Antibody Fv variants against a bacterial cold-shock protein

The target was a bacterial cold-shock protein: MSTGTVKFFSETKGFGFITPSEGKDLFFHVSQIQGHEPRDGDKVEFEVGESQKGPCAINVQVVD

The starting Fv, numbered sequentially along each chain, was: VH: EVQLVQSGAEVKKPGESLKISCKGSGYTFTSSKIGWVRQMPGKGLEWMGMIDNYDSRTYYSEKFKVQVTISADKSISTAYLQWSSLKASDTAMYYCARESYSGGKPKFYWGQGTLVTVSS VL: DIVMTQTPLSLSVTPGQPASISCRSSQSLLGFLGNNALHWYLQKPGQSPQLLIYEASNRDSGVPDRFSGSGSGTDFTLKISRVEAEDVGVYYCMQSDERPLTFGQGTKVEIK

All structures and binding outcomes described here were computed, not measured.

The first step was heavy D52K + light L33K. Heavy Asp52, in CDR-H2, lay against target His36 and hydrogen-bonded to the backbone of target Glu37, close to that residue's negative charge. Light Leu33, in CDR-L1, touched target Ile58. Under these mutations, the interface was predicted to become weaker, and the starting design remained the baseline. The variant could not be placed reliably on the target, and neither mutation could be blamed individually.

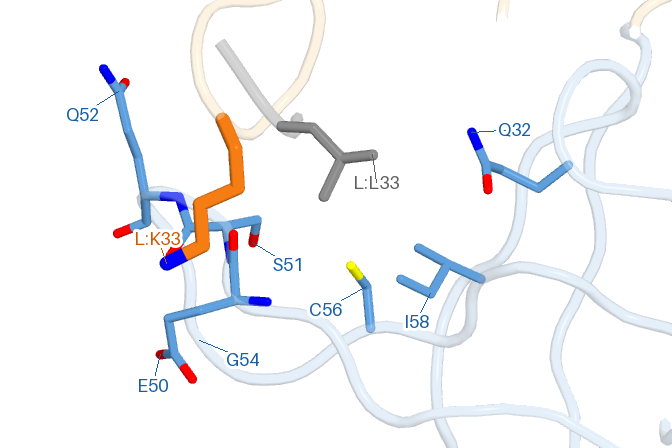
Light L33K, overlaid on the earlier design's pose, with the old side chain in gray, the new one in orange and target residues including Gln32, Cys56 and Ile58 in blue. The close-ups each come from a single predicted structure, whose polar contacts are dashed; a bond that most other predictions lack is treated as absent in the text.

Heavy Y101Q changed a CDR-H3 tyrosine that rested on target Ser31. With it installed, the Fv was predicted to be an inferior binder, and it was dropped. No dependable pose emerged, but glutamine plausibly lacked the broad, flat surface that the ring had offered.

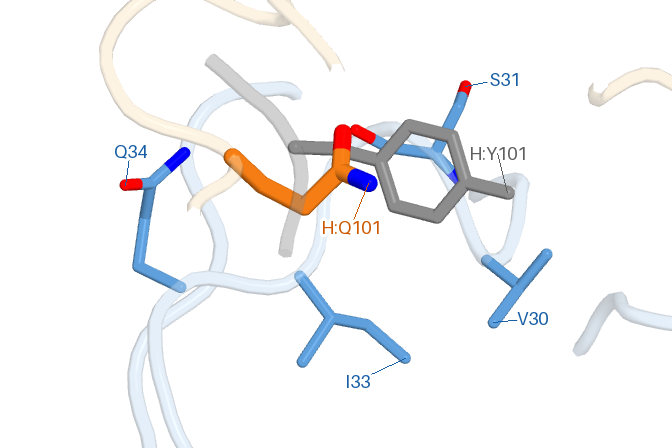
Heavy Y101Q beside target Val30, Ser31, Ile33 and Gln34.

Next came heavy Y54D + G104S. Heavy Tyr54, in CDR-H2, leaned on target His36, and heavy Gly104, in CDR-H3, shared a backbone hydrogen bond with target Ser31. In terms of predicted binding, the pair was a step backward from the baseline and was not kept. Its pose was uncertain. Losing the ring could have mattered, as could restricting the loop by replacing its glycine.

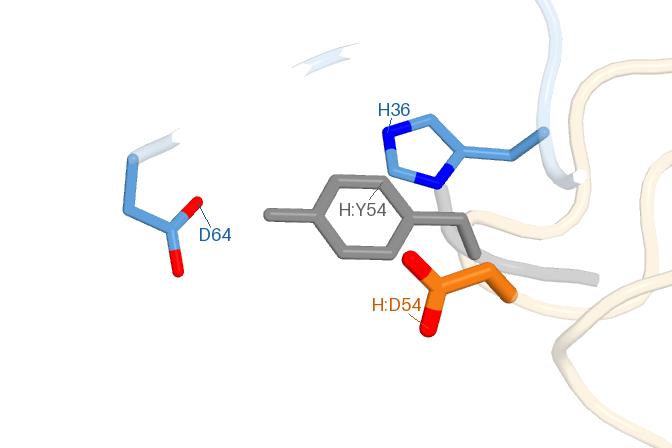
Heavy Y54D with target His36 and Asp64.

Heavy Y54F removed only the hydroxyl from the tyrosine touching target His36. Against the target, this variant was expected to perform on par with the baseline, so tyrosine stayed. Phenylalanine preserved the contact, and light Leu33 picked up one with target Ser51. The hydroxyl appeared to contribute little.

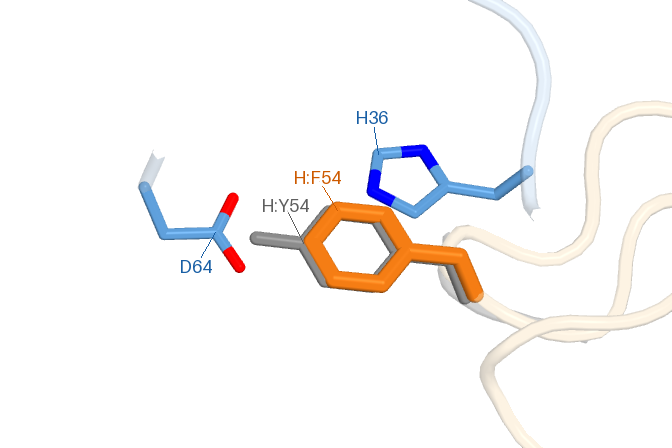
Heavy Y54F with target His36 and Asp64.

Light F32M + E98Q followed. Light Phe32, in CDR-L1, sat against target Phe27 and Ser51 and made a backbone hydrogen bond with target Gln52, while light Glu98, in CDR-L3, only grazed target Lys13. The modelled interface became neither stronger nor weaker, and the baseline stood. Methionine retained the ring's contacts and reached target Lys53, glutamine found no lasting partner, and light Leu33 met target Gln32. A flexible hydrophobic side chain seemed able to stand in for the ring.

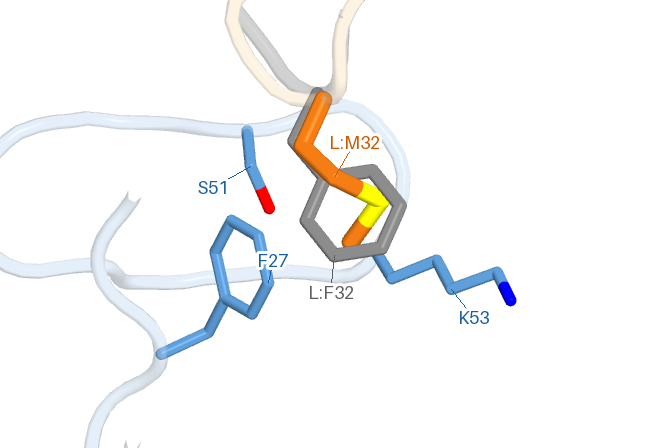
Light F32M among target Phe27, Ser51 and Lys53.

Light D97R reversed the charge of a CDR-L3 residue whose backbone hydrogen-bonded to target His29. With arginine installed, the Fv was computed to be a poorer binder, so aspartate was retained. There was no trustworthy pose to explain why. Even a backbone bond can depend on the side chain, and a long cation may have unsettled the loop.

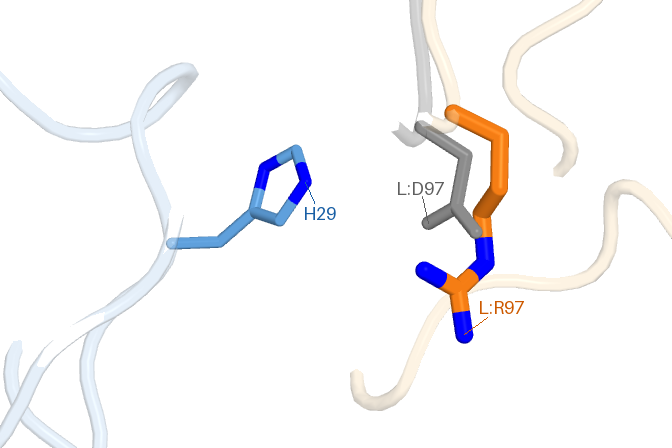
Light D97R next to target His29.

Heavy K33N replaced the CDR-H1 lysine that lay along target Glu37 and formed a salt bridge with it. For predicted binding, this was a large setback from the baseline, and it was discarded. The new contacts could not be established, but asparagine is short and neutral, making loss of the salt bridge the likely cause.

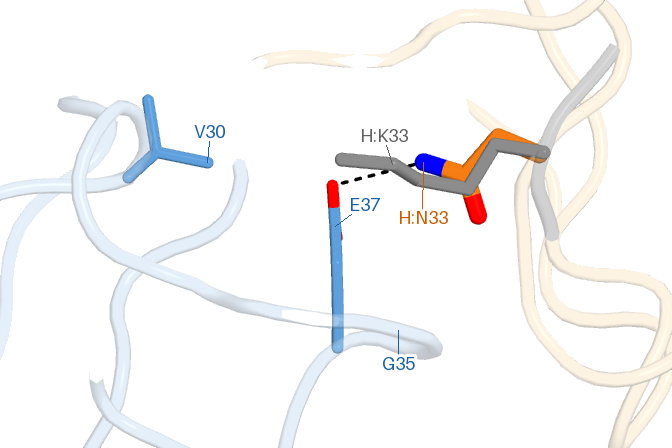
Heavy K33N near target Val30, Gly35 and Glu37.

Heavy S31N altered a CDR-H1 serine joined to target His36 by a hydrogen bond between their backbones. The variant was predicted to perform better against the target and became the baseline. Asparagine hydrogen-bonded to the backbone of target His36 and also settled against target Gly35. Its larger polar side chain probably suited the main chain left accessible around that glycine.

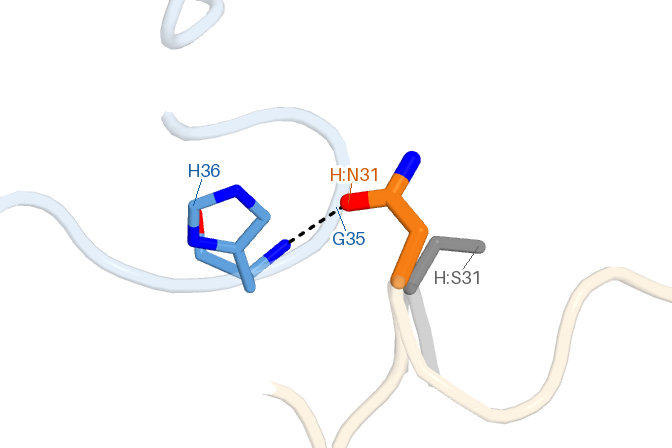
Heavy S31N beside target Gly35 and His36.

The next step was heavy N31S + R57Y. Heavy Asn31 held the contacts just described. Heavy Arg57, in CDR-H2, formed a salt bridge with target Glu11, bonded to the backbone of target Glu37 and lay against the like-charged target Arg39. Under this pair, the computed interface became weaker, and the baseline was unchanged. Serine returned to its backbone bond, tyrosine rested on target Glu11 and Arg39, and heavy Asp52 gained a salt bridge to target Arg39. Undoing the previous gain could explain the result by itself, so the cost of losing the arginine remained unclear.

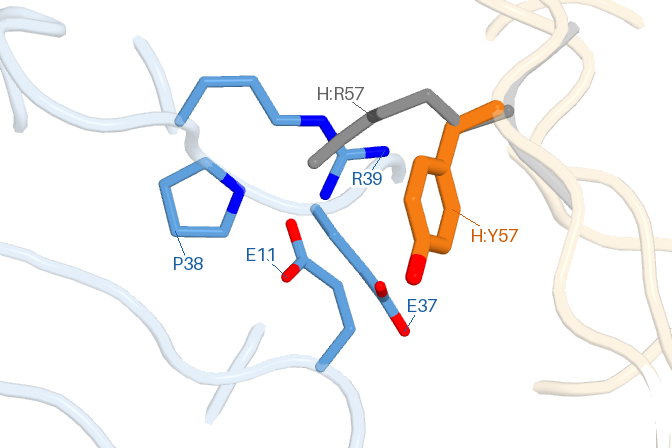
Heavy R57Y with target Glu11, Glu37, Pro38 and Arg39.

Heavy S32G + Y59F changed a CDR-H1 serine that brushed target His36 and a CDR-H2 tyrosine that contacted target Thr12. With both installed, the Fv was predicted to be a superior binder, and both joined heavy Asn31 in the baseline. Glycine still only skimmed target His36, while phenylalanine covered target Glu11 as well as Thr12. Closer nonpolar packing or a freer CDR-H1 backbone could have helped, but the step did not separate them.

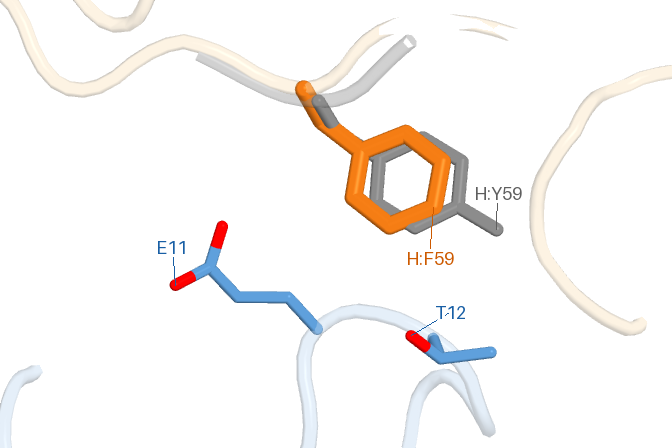
Heavy Y59F beside target Glu11 and Thr12.

Heavy Y54H + light L33H put histidine in both chains. Heavy Tyr54 touched target His36, and light Leu33 now nestled among target Gln32, Cys56 and Ile58. In terms of modelled binding, the pair fell behind the baseline and was set aside. Heavy His54 kept its contact, whereas light His33 retained only target Cys56. This suggested that a polar ring fitted the leucine's site poorly, though that mutation was not tested alone.

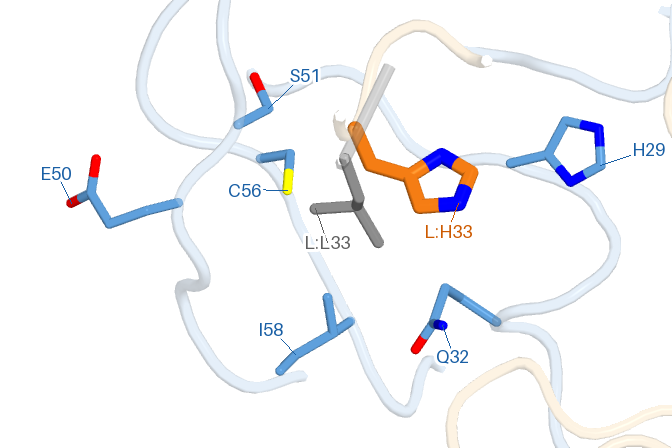
Light L33H among target residues including Gln32, Cys56 and Ile58.

Heavy Y101L exchanged the ring resting on target Ser31 for a branched aliphatic group. This variant was expected to perform far worse than the baseline and was dropped. Leucine scarcely reached target Ser31, and heavy Gly104 lost its backbone bond to that residue. Light Leu33 traded target Cys56 for Ser51, and light Phe32 gained a backbone bond to target Gln52. Since glutamine had also fared poorly, the tyrosine's size and shape probably helped seat CDR-H3.

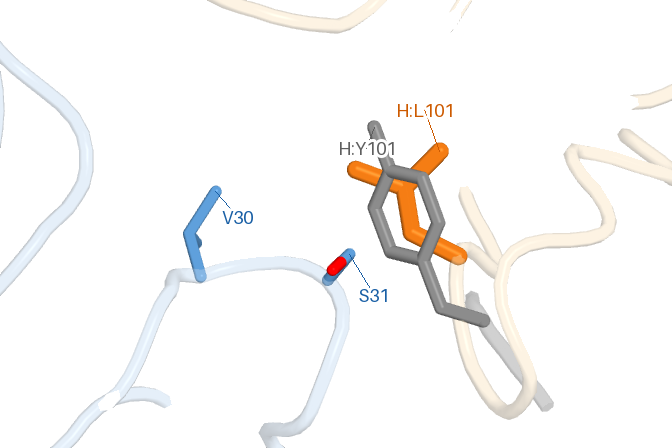
Heavy Y101L with target Val30 and Ser31.

Heavy D52H replaced the aspartate that touched target His36 and bonded to the backbone of target Glu37. Under this mutation, the interface was predicted to become much weaker, so aspartate stayed. Histidine hydrogen-bonded to target Glu11 and pressed against target Glu37. Light Arg99 gained a salt bridge to target Glu11, and light Leu33 reached target Ser51. However, heavy Arg57 lost its salt bridge, and heavy Asn31 lost its hold on target Gly35 and His36. The bulkier ring apparently disrupted its neighbours, outweighing any relief of charge repulsion.

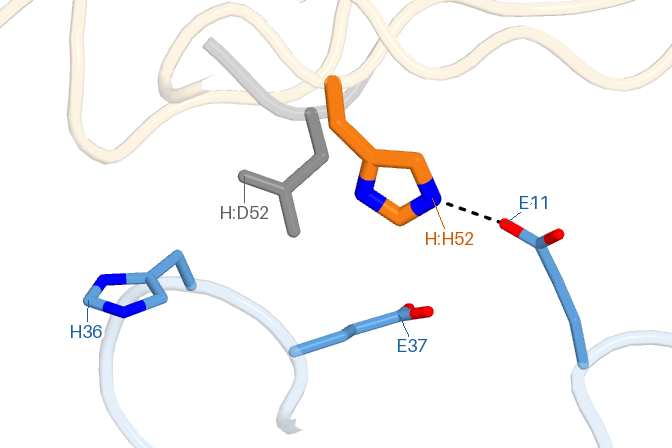
Heavy D52H near target Glu11, His36 and Glu37.

Heavy Y54H + F59L changed the CDR-H2 tyrosine on target His36 and the phenylalanine on target Glu11 and Thr12. In terms of predicted binding, this was a large improvement over the baseline, and both mutations were carried forward. Each new residue kept the same partners, and light Asp97 added a hydrogen bond to target His29. These contacts did not readily explain so large a gain. Leucine may have fitted the target loop more comfortably, but neither mutation was isolated, and heavy Y54H had earlier been part of a losing pair.

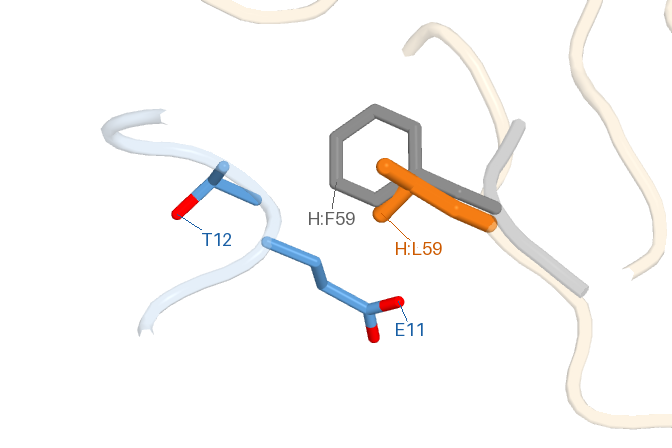
Heavy F59L beside target Glu11 and Thr12.

Heavy M50R introduced a positive charge at a CDR-H2 position in marginal contact with target Glu37. The variant was computed to perform level with the baseline and was not adopted. Arginine formed salt bridges with target Glu11 and Glu37. Their benefit may have been offset by the cost of desolvating another charge where both glutamates already had basic partners.

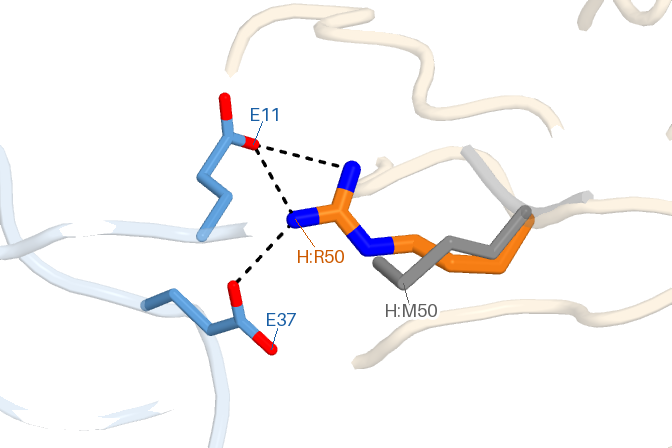
Heavy M50R with target Glu11 and Glu37.

Heavy H54L replaced the histidine lying against target His36. The modelled interface became weaker, and histidine was retained. Leucine still touched the same residue, but heavy Asn31 lost contact with target Gly35. Heavy Lys33 gained a hydrogen bond to the backbone of target Gly35, while heavy Asp52 gained one to target His36 and no longer sat near the charge of target Glu37. Those mixed shifts gave no clear explanation, though a flat ring may pack better against the target histidine.

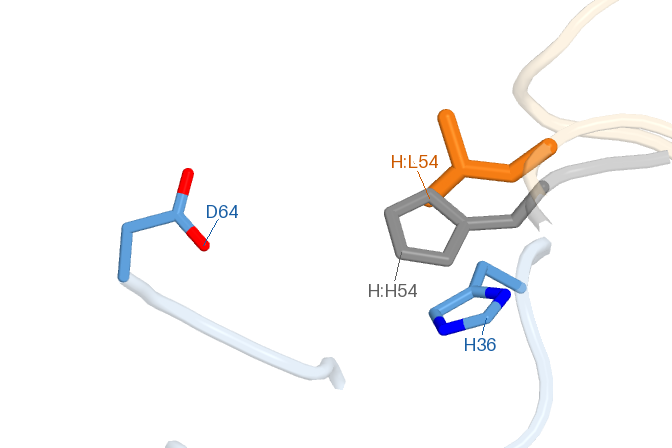
Heavy H54L with target His36 and Asp64.

Heavy K33H + D52Y changed both the lysine salt-bridged to target Glu37 and the aspartate bonded to that residue's backbone. With these installed, the Fv was predicted to be a far inferior binder, and the baseline stood. Histidine hardly reached target Glu37. Tyrosine contacted target Glu11 and Glu37 and hydrogen-bonded to the latter, while heavy Arg57 lost its bond to the target Glu37 backbone. The earlier single mutations at these positions suggested that both lost charge and added bulk contributed.

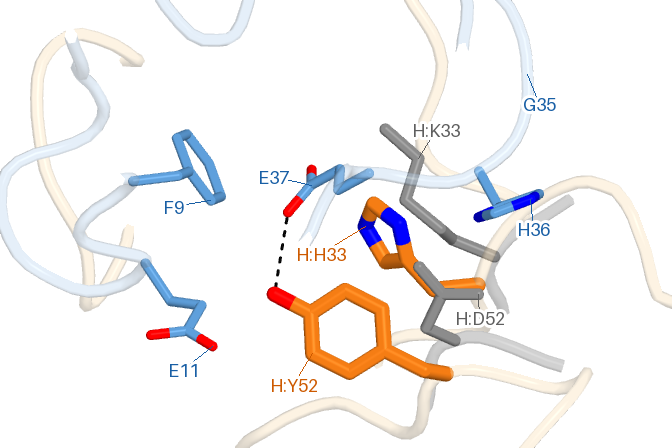
Heavy K33H + D52Y among target Phe9, Glu11, Gly35, His36 and Glu37.

The best design overall carried heavy S31N + S32G + Y54H + Y59L with an unchanged light chain. Its interface was modelled with confidence, and it was predicted to bind far better than the start. Its sequence was: VH: EVQLVQSGAEVKKPGESLKISCKGSGYTFTNGKIGWVRQMPGKGLEWMGMIDNHDSRTLYSEKFKVQVTISADKSISTAYLQWSSLKASDTAMYYCARESYSGGKPKFYWGQGTLVTVSS VL: DIVMTQTPLSLSVTPGQPASISCRSSQSLLGFLGNNALHWYLQKPGQSPQLLIYEASNRDSGVPDRFSGSGSGTDFTLKISRVEAEDVGVYYCMQSDERPLTFGQGTKVEIK

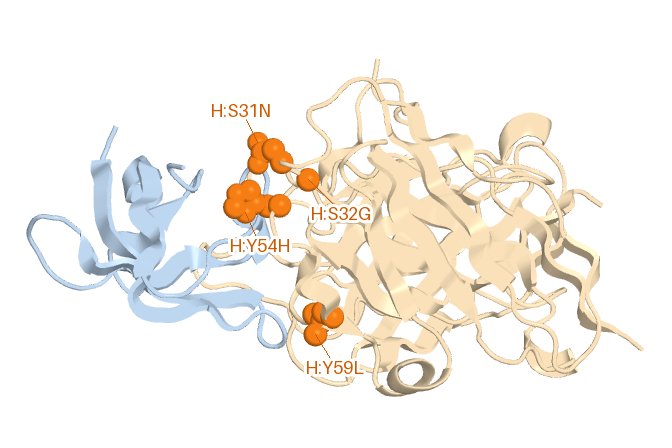
The whole final complex, with the target in pale blue, the binder in pale orange and side chains that differ from the start as orange spheres.

Taken together, the predictions favored a binder that engaged the target loop from Gly35 to Arg39 with a long cation at heavy 33, a compact aspartate at heavy 52, asparagine at heavy 31 and an aromatic ring at heavy 54. Histidine at heavy 54 did best when paired with leucine at heavy 59, against target Glu11 and Thr12, in a design that already had heavy Gly32. Heavy Asp55, heavy Arg57 and light Arg99 supplied salt bridges to target Arg39, Glu11 and Glu37 respectively, though their individual worth was not established.

Elsewhere, the predictions favored tyrosine at heavy 101 against target Ser31, aspartate at light 97 beside target His29 and, less certainly, glycine at heavy 104 and hydrophobic side chains at light 32 and 33. They argued most strongly against removing the charge at heavy 33, putting a ring at heavy 52 or taking the ring from heavy 101, and they gave no reward for extra salt bridges from heavy 50.